Side-chain swaps in a nanobody designed against a Granulicella sibirica protein

The target was the pyridoxamine 5'-phosphate oxidase-related, FMN-binding protein from Granulicella sibirica.

Target sequence: MPHLVTLLPDGTPRTSPAWFSYDGEFLKFTATTSHIVYTTIATNPHVAVSIADPQYGMRYLEIRGVIEKIEPDPEATLLYAVGKKHNYEFAPQAVLPAPRVILWMRPTATTSFNGSK

Starting nanobody, numbered sequentially along its chain like the target: EVQLVESGGGLVQAGGSLRLSCVASGITVSSSSLAWYRQPPGNERDWVATIIRSYISYADSVKGRFTVSRDNAKNTLYLQMNSLEPEDTATYYCWDLKHGIWGQGTLVTVSS

Computed backbone of the complex, before any changes:
């Protein structure tokens, strides 16, 4: 399970689980504009992702980057796509408190640790 | 109520320049997250640029040619478009990210 780090307006970090799609250039995350992931990015678009190896918990990849593109996704296409990738069926999005968007993260740096030493 | 009104579109020859304006009400441009999108004739809306506070990002197709700026006194977001190409022909929209509000659009036509 990937964890996304965003920055609150006062610079305090926060983290939450987040599935993403990667197209070779961008990591793409789904959110509504009322989710704290979005509201923090709307003040500071710098983010980081930590991805632990599920079999070797000390092995991980960290990706740092910037949210560049924010795209409307009123049909929640990314939400259902990442759900399908992880064998999870999201309920129909009948009621949304705020618009759904795709957040496009461009990686700028990576750190990895293979669990040795 | 949030409202965004674009203006400054028109007909321009390839290689020319235009500056688009997006006048906002109901939000403060200096503290808002805004975007420019464009819709070429018969196509879907394409992302052009995002501005989040002092952070500005551009689509690859416009980098180096387009510049986003603000005028806080006029509560206005600008898109300066230089070295225009026929492929830049589109209706240009500004978009308030938080509220999901679009302007009405302003048409830019670039002739060869």
């Amino acid at each position: 399970m990937p964890h996304l780090v965003t920055l609150l307006p006062d610079g305090t970090p926060r983290t939450s689980p987040a599935w993403f799609s990667y197209d070779g250039e961008f990591l793409k995350f789904t959110a509504t504009t009322s989710h704290i992931v979005y509201t923090t990015i709307a003040t500071n678009p710098h983010v980081a992702v930590s991805i632990a190896d599920p079999q070797y918990g000390m092995r991980y990849l960290e990706i740092r980057g910037v949210i560049e593109k924010i795209e409307p996704d009123p049909e929640a296409t990314l939400l259902y796509a990442v759900g399908k990738k992880h064998n999870y069926e999201f309920a129909p999005q009948a009621v949304l408190p705020a618009p759904r968007v795709i957040l496009w993260m461009r990686p700028t740096a990576t750190t990895s640790f293979n669990g040795s030493k | 109520e949030v409202q965004l009104v674009e203006s400054g579109g028109g007909l321009v020859q390839a290689g020319g320049s235009l500056r688009l304006s997006c006048v906002a009400s109901g939000i403060t441009v200096s503290s808002s997250s805004l975007a420019w999108y464009r819709q070429p004739p018969g196509n879907e809306r394409d992302w052009v640029a995002t501005i989040i506070r002092s952070y500005i990002s551009y689509a690859d197709s416009v980098k180096g040619r387009f510049t986003v700026s603000r005028d806080n006194a006029k509560n206005t977001l600008y898109l300066q478009m230089n070295s225009l190409e026929p492929e830049d022909t589109a209706t240009y929209y500004c978009w308030d990210l938080k509220h999901g509000i679009w302007g009405q659009g302003t048409l830019v036509t670039v002739s060869s």

All structures and effects below were computed predictions, and none was confirmed by experiment.

1. Valine in place of Ser33, in the binder's CDR1, gave a predicted gain in complex formation. Serine had hydrogen-bonded to the backbone of Ala42, in a target helix, whereas valine rested against that alanine. A small nonpolar group probably suited this spot better than a hydroxyl, which must give up water to make its bond. The variant became the parent sequence.

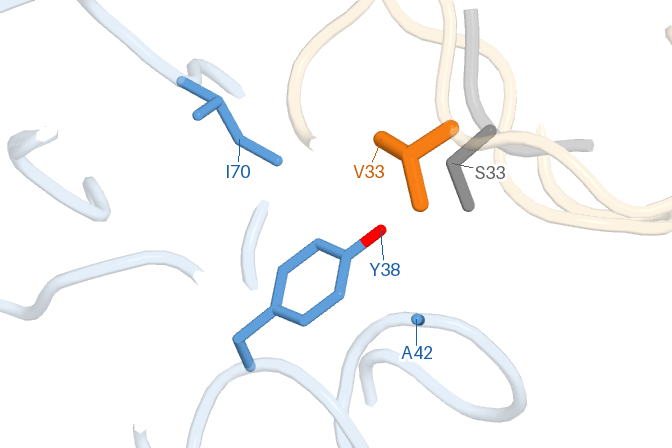
Valine (orange) in place of the binder's Ser33 (gray), with target residues Tyr38, Ala42 and Ile70 in blue. These views use one predicted model apiece and draw its polar contacts as dashes; a bond that most other predictions lack is treated as absent in the text.

2. The effect of tyrosine in place of Thr50, in CDR2, on predicted binding was strongly negative. Threonine had formed a hydrogen bond with the backbone of Glu68, in a target strand, and with tyrosine no reliable complex could be modelled. Tyrosine also has a hydroxyl, but carries it at the far end of a ring, which was probably too long for a position so close to the target's main chain. Thr50 was kept.

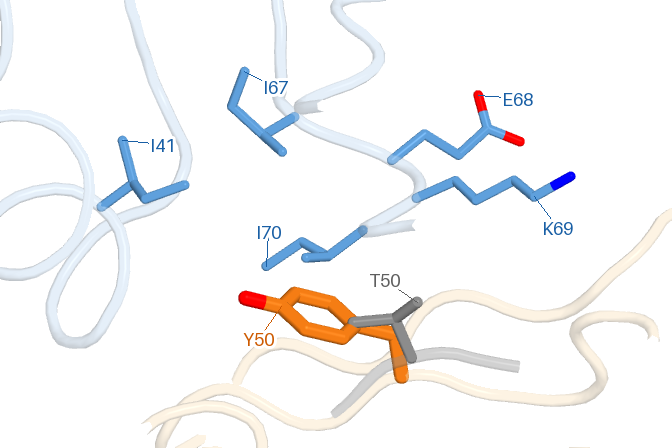
Tyrosine in place of the binder's Thr50, near target residues Ile67, Glu68 and Ile70.

3. Aspartate in place of Ser57, also in CDR2, was expected to lower affinity for the target sharply. Serine had lain against the side of the target's Glu68, while the variant had no dependable placement on the target. Repulsion between neighboring carboxylates was a plausible cause, though there was no trustworthy structure to check it against. The parent sequence stood.

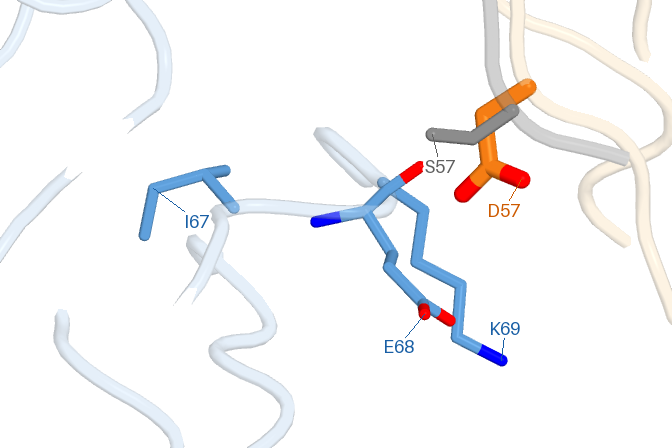
Aspartate in place of the binder's Ser57, beside target residues Ile67, Glu68 and Lys69.

4. With tryptophan in place of Val33, the binder was predicted to hold the target far more loosely. Valine's contact with the target's Ala42 gave way to an uncertain binding geometry. Both side chains are hydrophobic, so the likelier problem was the bulk of the indole ring against the helix. Val33 stayed.

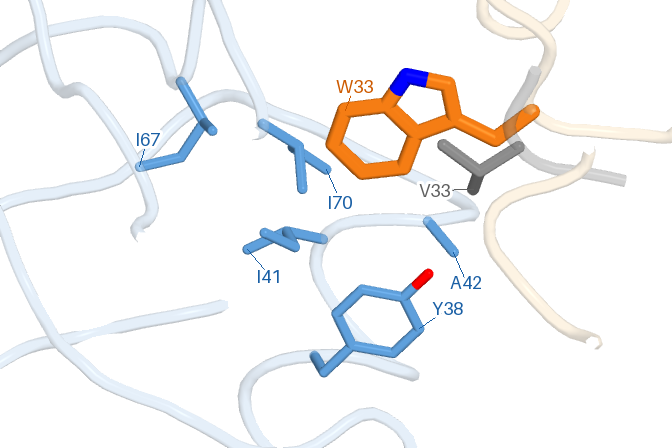
Tryptophan in place of the binder's Val33, with target residues Tyr38, Ile41, Ala42 and Ile70.

5. The modelled consequence of glycine in place of Ser57 was greatly weakened binding. Glycine only grazed the target's Glu68, and the losses spread along CDR2: Thr50 lost its hydrogen bond to the Glu68 backbone, Ile52 left the target's Thr43, and Tyr55 left the target's Asn44. Removing the side chain and freeing the backbone may have unsettled the whole segment. The swap was dropped.

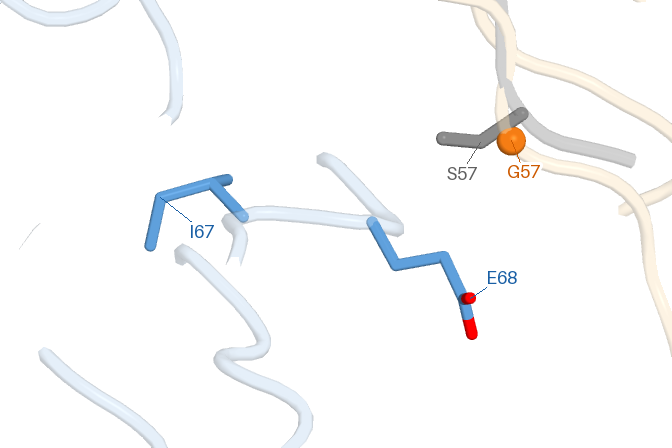
Glycine in place of the binder's Ser57, opposite target residues Ile67 and Glu68.

6. Tyrosine in place of Leu97, in CDR3, brought a large predicted loss in complex formation. Leucine had touched both Tyr38 in the target helix and Ile70 in the strand. Tyrosine kept the Ile70 contact and added a hydrogen bond to its backbone, but no longer met Tyr38. The binder's Val33 picked up Tyr38, while its Trp95 lost the target's Glu71. Burying a hydroxyl in this largely nonpolar patch may have cost more than the new bond returned. Leu97 remained in the parent sequence.

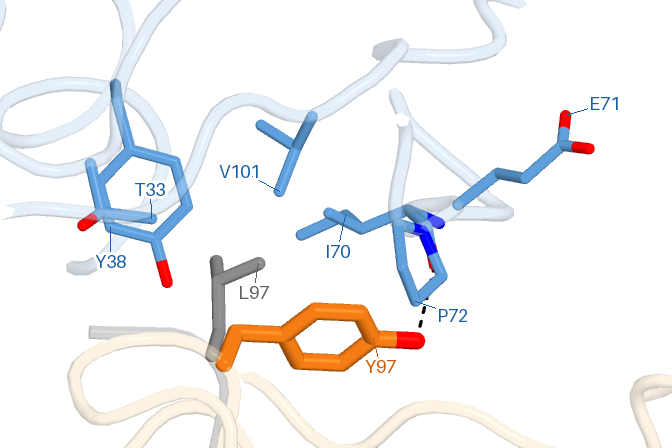
Tyrosine in place of the binder's Leu97, among target residues Tyr38, Ile70, Glu71 and Val101.

7. The joint effect of arginine in place of Lys98 and asparagine in place of Gly100, both in CDR3, was positive for predicted binding. The backbone of Lys98 had hydrogen-bonded to the target's Thr33, whereas arginine only brushed Thr33, Tyr38 and Pro99. Asparagine settled against Pro99, a target loop residue that glycine had hardly reached, and the binder's framework Tyr37 gained contact with the target's Glu71. The added packing may have outweighed the lost bond, but neither swap could be credited separately. Both entered the parent sequence.

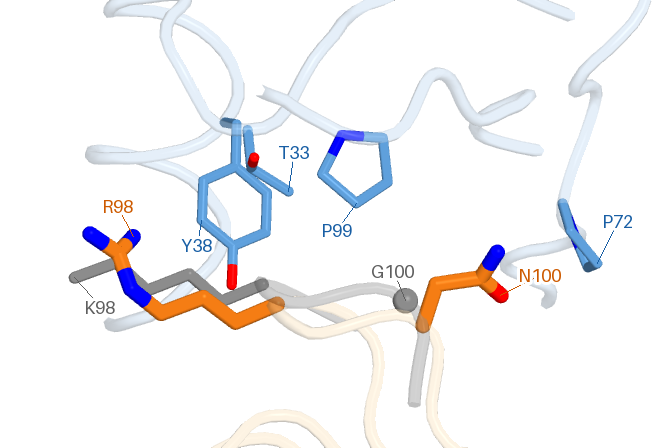
Arginine and asparagine in place of the binder's Lys98 and Gly100, with target residues Thr33, Tyr38 and Pro99.

8. Isoleucine in place of Val33, together with leucine in place of Tyr55 in CDR2, was expected to reduce affinity severely. In the parent sequence, valine had met the target's Ala42, and the tyrosine ring had covered its Asn44, Pro45 and His46. The variant yielded no credible complex. Extra bulk at the helix, the missing ring, or both could have been responsible. Neither swap was retained.

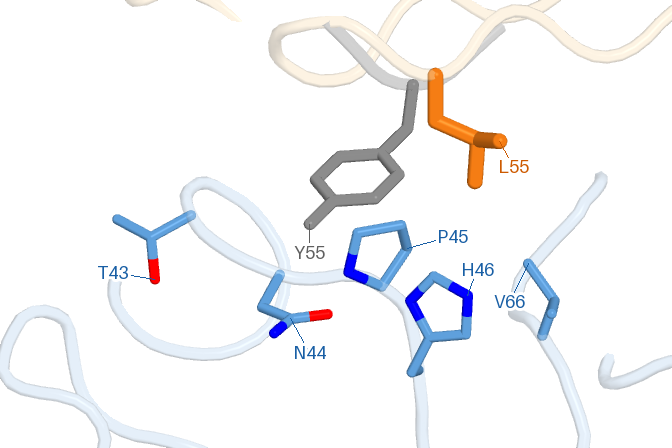
Leucine in place of the binder's Tyr55, near target residues Asn44, Pro45 and His46.

9. Once phenylalanine stood in place of Val33 and aspartate in place of Ser57, the binder was modelled as gripping the target much more weakly. The earlier contacts with the target's Ala42 and Glu68 had no counterpart, since the binder could not be positioned with confidence. Aspartate alone had done the same in variant 3, so this result said little about phenylalanine. The parent sequence was unchanged.

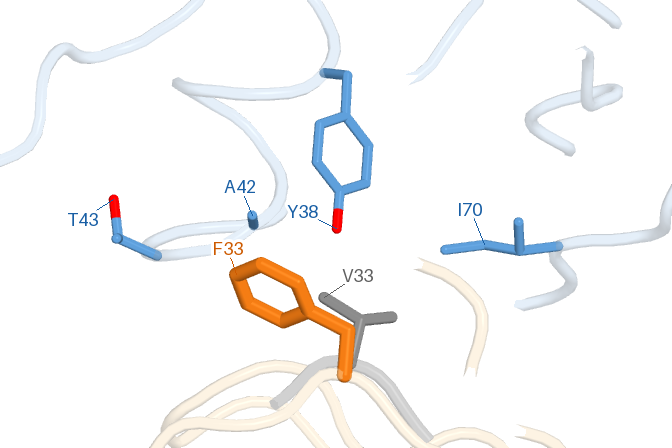
Phenylalanine in place of the binder's Val33, laid onto the parent sequence's pose, with target residues Tyr38, Ala42, Thr43 and Ile70.

10. The predicted consequence of serine in place of Val33, a return to the starting residue, was much weaker binding. Serine still touched the target's Ala42 and regained the hydrogen bond to its backbone. The binder's Tyr55 reached the target's Val66, and the backbone of its Leu97 bonded to the target's Tyr38. However, the binder's Tyr37, Thr50 and Ile52 lost their packing against the target's Glu71, Ile70 and Ile41, respectively. As in variant 1, valine appeared to seat the binder better, and extra hydrogen bonds did not compensate. Valine was kept.

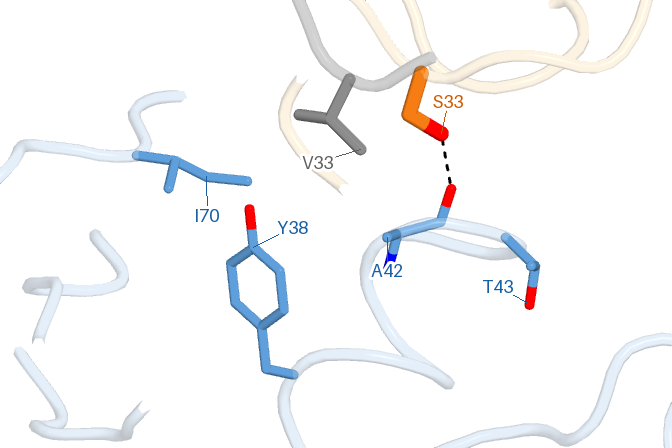
Serine in place of the binder's Val33, facing target residues Tyr38, Ala42 and Thr43.

11. Threonine in place of Ser57, combined with tyrosine in place of Trp95 in CDR3, produced a large computed loss in complex formation. Serine had adjoined the target's Glu68, and tryptophan had spanned its Ile70, Glu71, Pro72 and Val101. No convincing arrangement of the two proteins emerged. A smaller ring might have covered that broad patch poorly, or threonine's methyl group might have crowded Glu68, and the pairing left the question open. Both swaps were discarded.

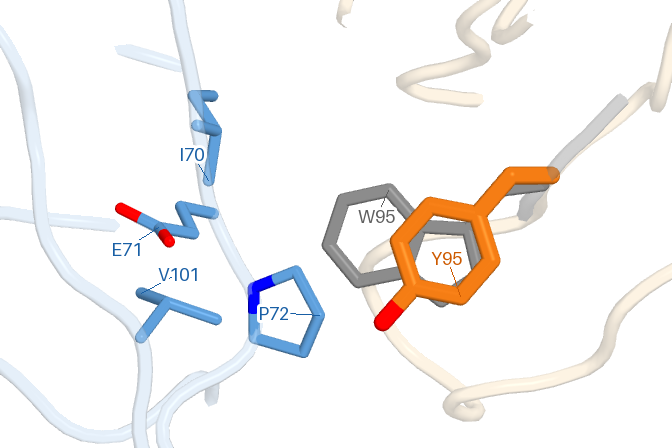
Tyrosine in place of the binder's Trp95, with target residues Ile70, Glu71, Pro72 and Val101.

12. The effect of leucine in place of Tyr55, this time alone, on modelled binding was strongly negative. Where tyrosine had lain across the target's Asn44, Pro45 and His46, leucine made no consistent contact. The binder's Ile52 also lost the target's Thr43 and Pro45, and its Tyr37 lost Glu71. Aromatic rings pack well against proline, and the shorter, branched leucine apparently could not substitute. This swap could have accounted for much of the loss in variant 8, leaving isoleucine at binder position 33 unjudged. Tyr55 stayed.

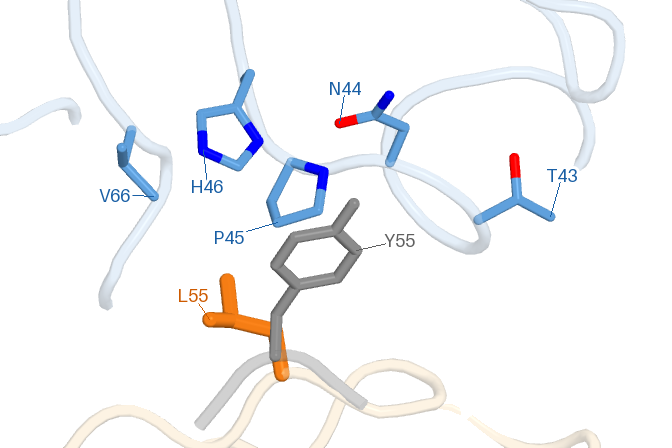
Leucine in place of the binder's Tyr55, with target residues Thr43, Asn44, Pro45, His46 and Val66.

13. Glutamate in place of Arg53 in CDR2, along with phenylalanine in place of Leu97, was expected to lower affinity greatly. Glutamate touched the target's Thr43 as arginine had. Phenylalanine kept leucine's contacts with the target's Tyr38, Ile70 and Val101 and added its Thr33. Elsewhere, the binder's Tyr37, Thr50 and Tyr55 lost packing against the target's Glu71, Ile70 and Asn44, respectively. Either the charge reversal or the rigid ring might have shifted the binder. Neither was carried forward.

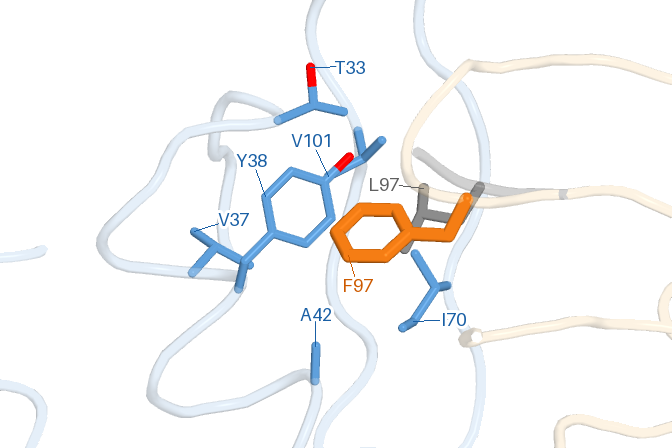
Phenylalanine in place of the binder's Leu97, among target residues Thr33, Tyr38, Ile70 and Val101.

14. With tryptophan in place of Leu97, the binder was predicted to bind about as before. The indole kept the target's Tyr38, Ile70 and Val101 and extended to its Thr33, Ile41 and Leu103, but the binder's Tyr37 and Trp95 both lost the target's Glu71. The gains and losses may have cancelled. Since the largest side chain was tolerated, size alone could not explain tyrosine's result in variant 6. The parent sequence kept leucine.

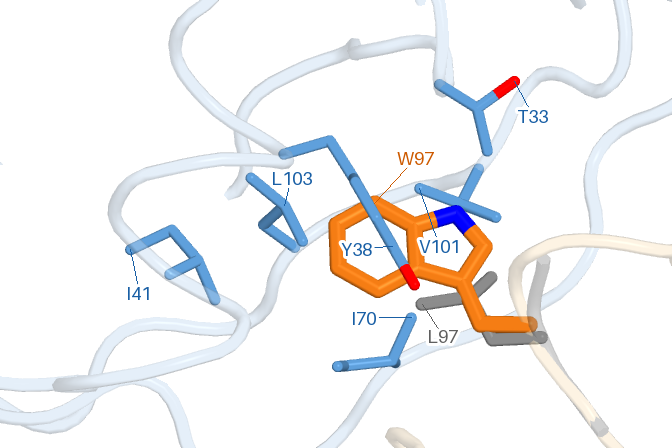
Tryptophan in place of the binder's Leu97, with target residues Tyr38, Ile41, Ile70, Val101 and Leu103.

15. The computed consequence of valine in place of Leu97 was strengthened binding. Valine held on to the target's Tyr38 and Ile70 but fell short of Val101, and the binder's Tyr37 lost the target's Glu71. Meanwhile, the backbone of the binder's Arg98 formed a hydrogen bond with the target's Thr33, restoring the link lost in variant 7. The compact, beta-branched residue may have let CDR3 settle into a better position despite touching less of the target itself. This variant became the parent sequence.

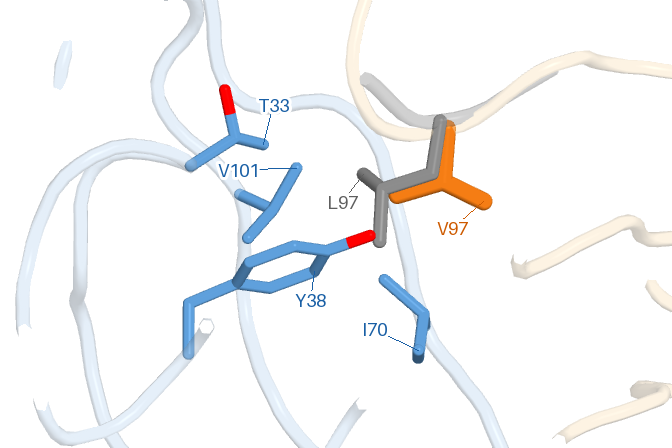
Valine in place of the binder's Leu97, near target residues Thr33, Tyr38, Ile70 and Val101.

16. Lysine in place of Arg53 made essentially no difference to predicted complex formation. Both residues leaned on Thr43 in the target helix. Each offers a long aliphatic stem and a positive tip, which suggested that this contact did not depend on arginine's guanidinium group. Arg53 was retained.

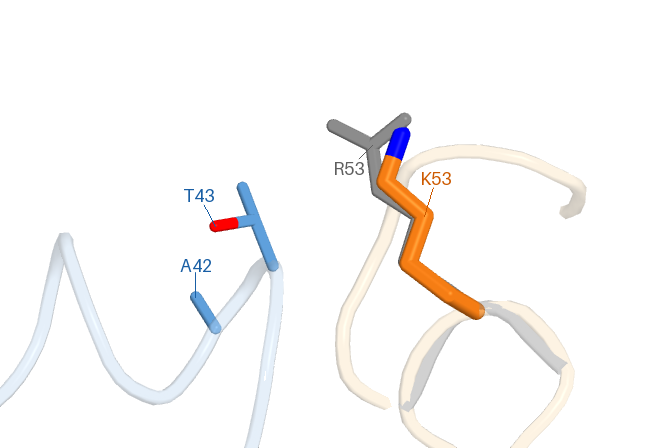
Lysine in place of the binder's Arg53, beside target residues Ala42 and Thr43.

17. The effect of valine in place of Ser57 on predicted binding was negative. Valine still met the target's Glu68, but the binder's Tyr55 lost the target's Asn44. The binder's Lys63 also moved away from the like-charged Arg106 of the target, and any relief from that was evidently insufficient. A branched, nonpolar group probably suited the space beside glutamate less well than a small hydroxyl. Ser57 stayed.

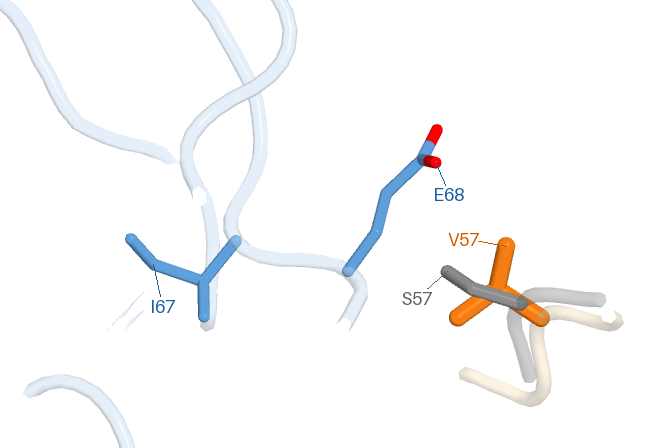
Valine in place of the binder's Ser57, next to target residues Ile67 and Glu68.

The best design was variant 15, which carried Val33, Val97, Arg98 and Asn100. Its interface was modelled with confidence, and its predicted binding was far better than that of the starting nanobody.

Final sequence: EVQLVESGGGLVQAGGSLRLSCVASGITVSSSVLAWYRQPPGNERDWVATIIRSYISYADSVKGRFTVSRDNAKNTLYLQMNSLEPEDTATYYCWDVRHNIWGQGTLVTVSS

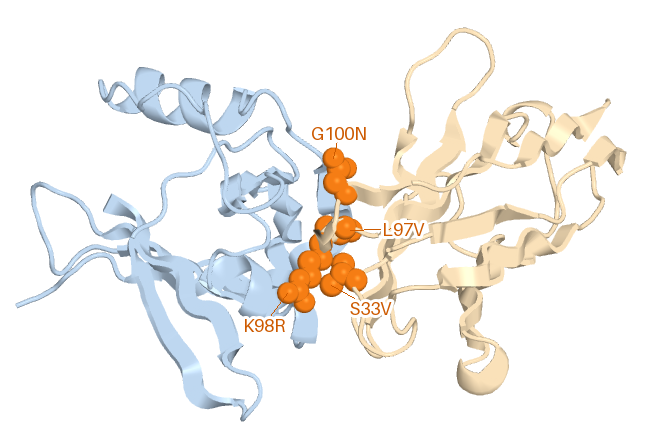
The whole final complex, with the target in pale blue, the binder in pale orange and the side chains that differ from the start as orange spheres.

The predictions favored a binder that paired hydrogen bonds to the backbone of the target's Glu68 and Ile70 with close packing on the nearby helix and loop. The binder's Thr50 and Tyr37 supplied those bonds. Its Trp47 lay on the target's Glu68 and Lys69, its Ile52 on Ile41, Ala42, Thr43 and Pro45, and its Trp95 across Ile70, Glu71, Pro72 and Val101, while its Asp60 formed a salt bridge with the target's Arg106. Of these binder residues, only Thr50 was swapped on its own, so the rest described the modelled interface without establishing requirements.

At the varied binder positions, the predictions favored small nonpolar valine at 33 against the target's Ala42, the tyrosine ring at 55 over its Pro45, and small, uncharged, polar serine at 57 beside its Glu68. Valine did best at 97, between the target's Tyr38 and Ile70, although tryptophan matched leucine there. Position 53 accepted either arginine or lysine, and Arg98 and Asn100 were supported only as a pair. The predictions argued against tryptophan or serine at 33, tyrosine at 50 or 97, leucine at 55, and aspartate, glycine or valine at 57. A new hydrogen bond or a wider footprint at one residue tended not to pay when other parts of the binder lost their packing.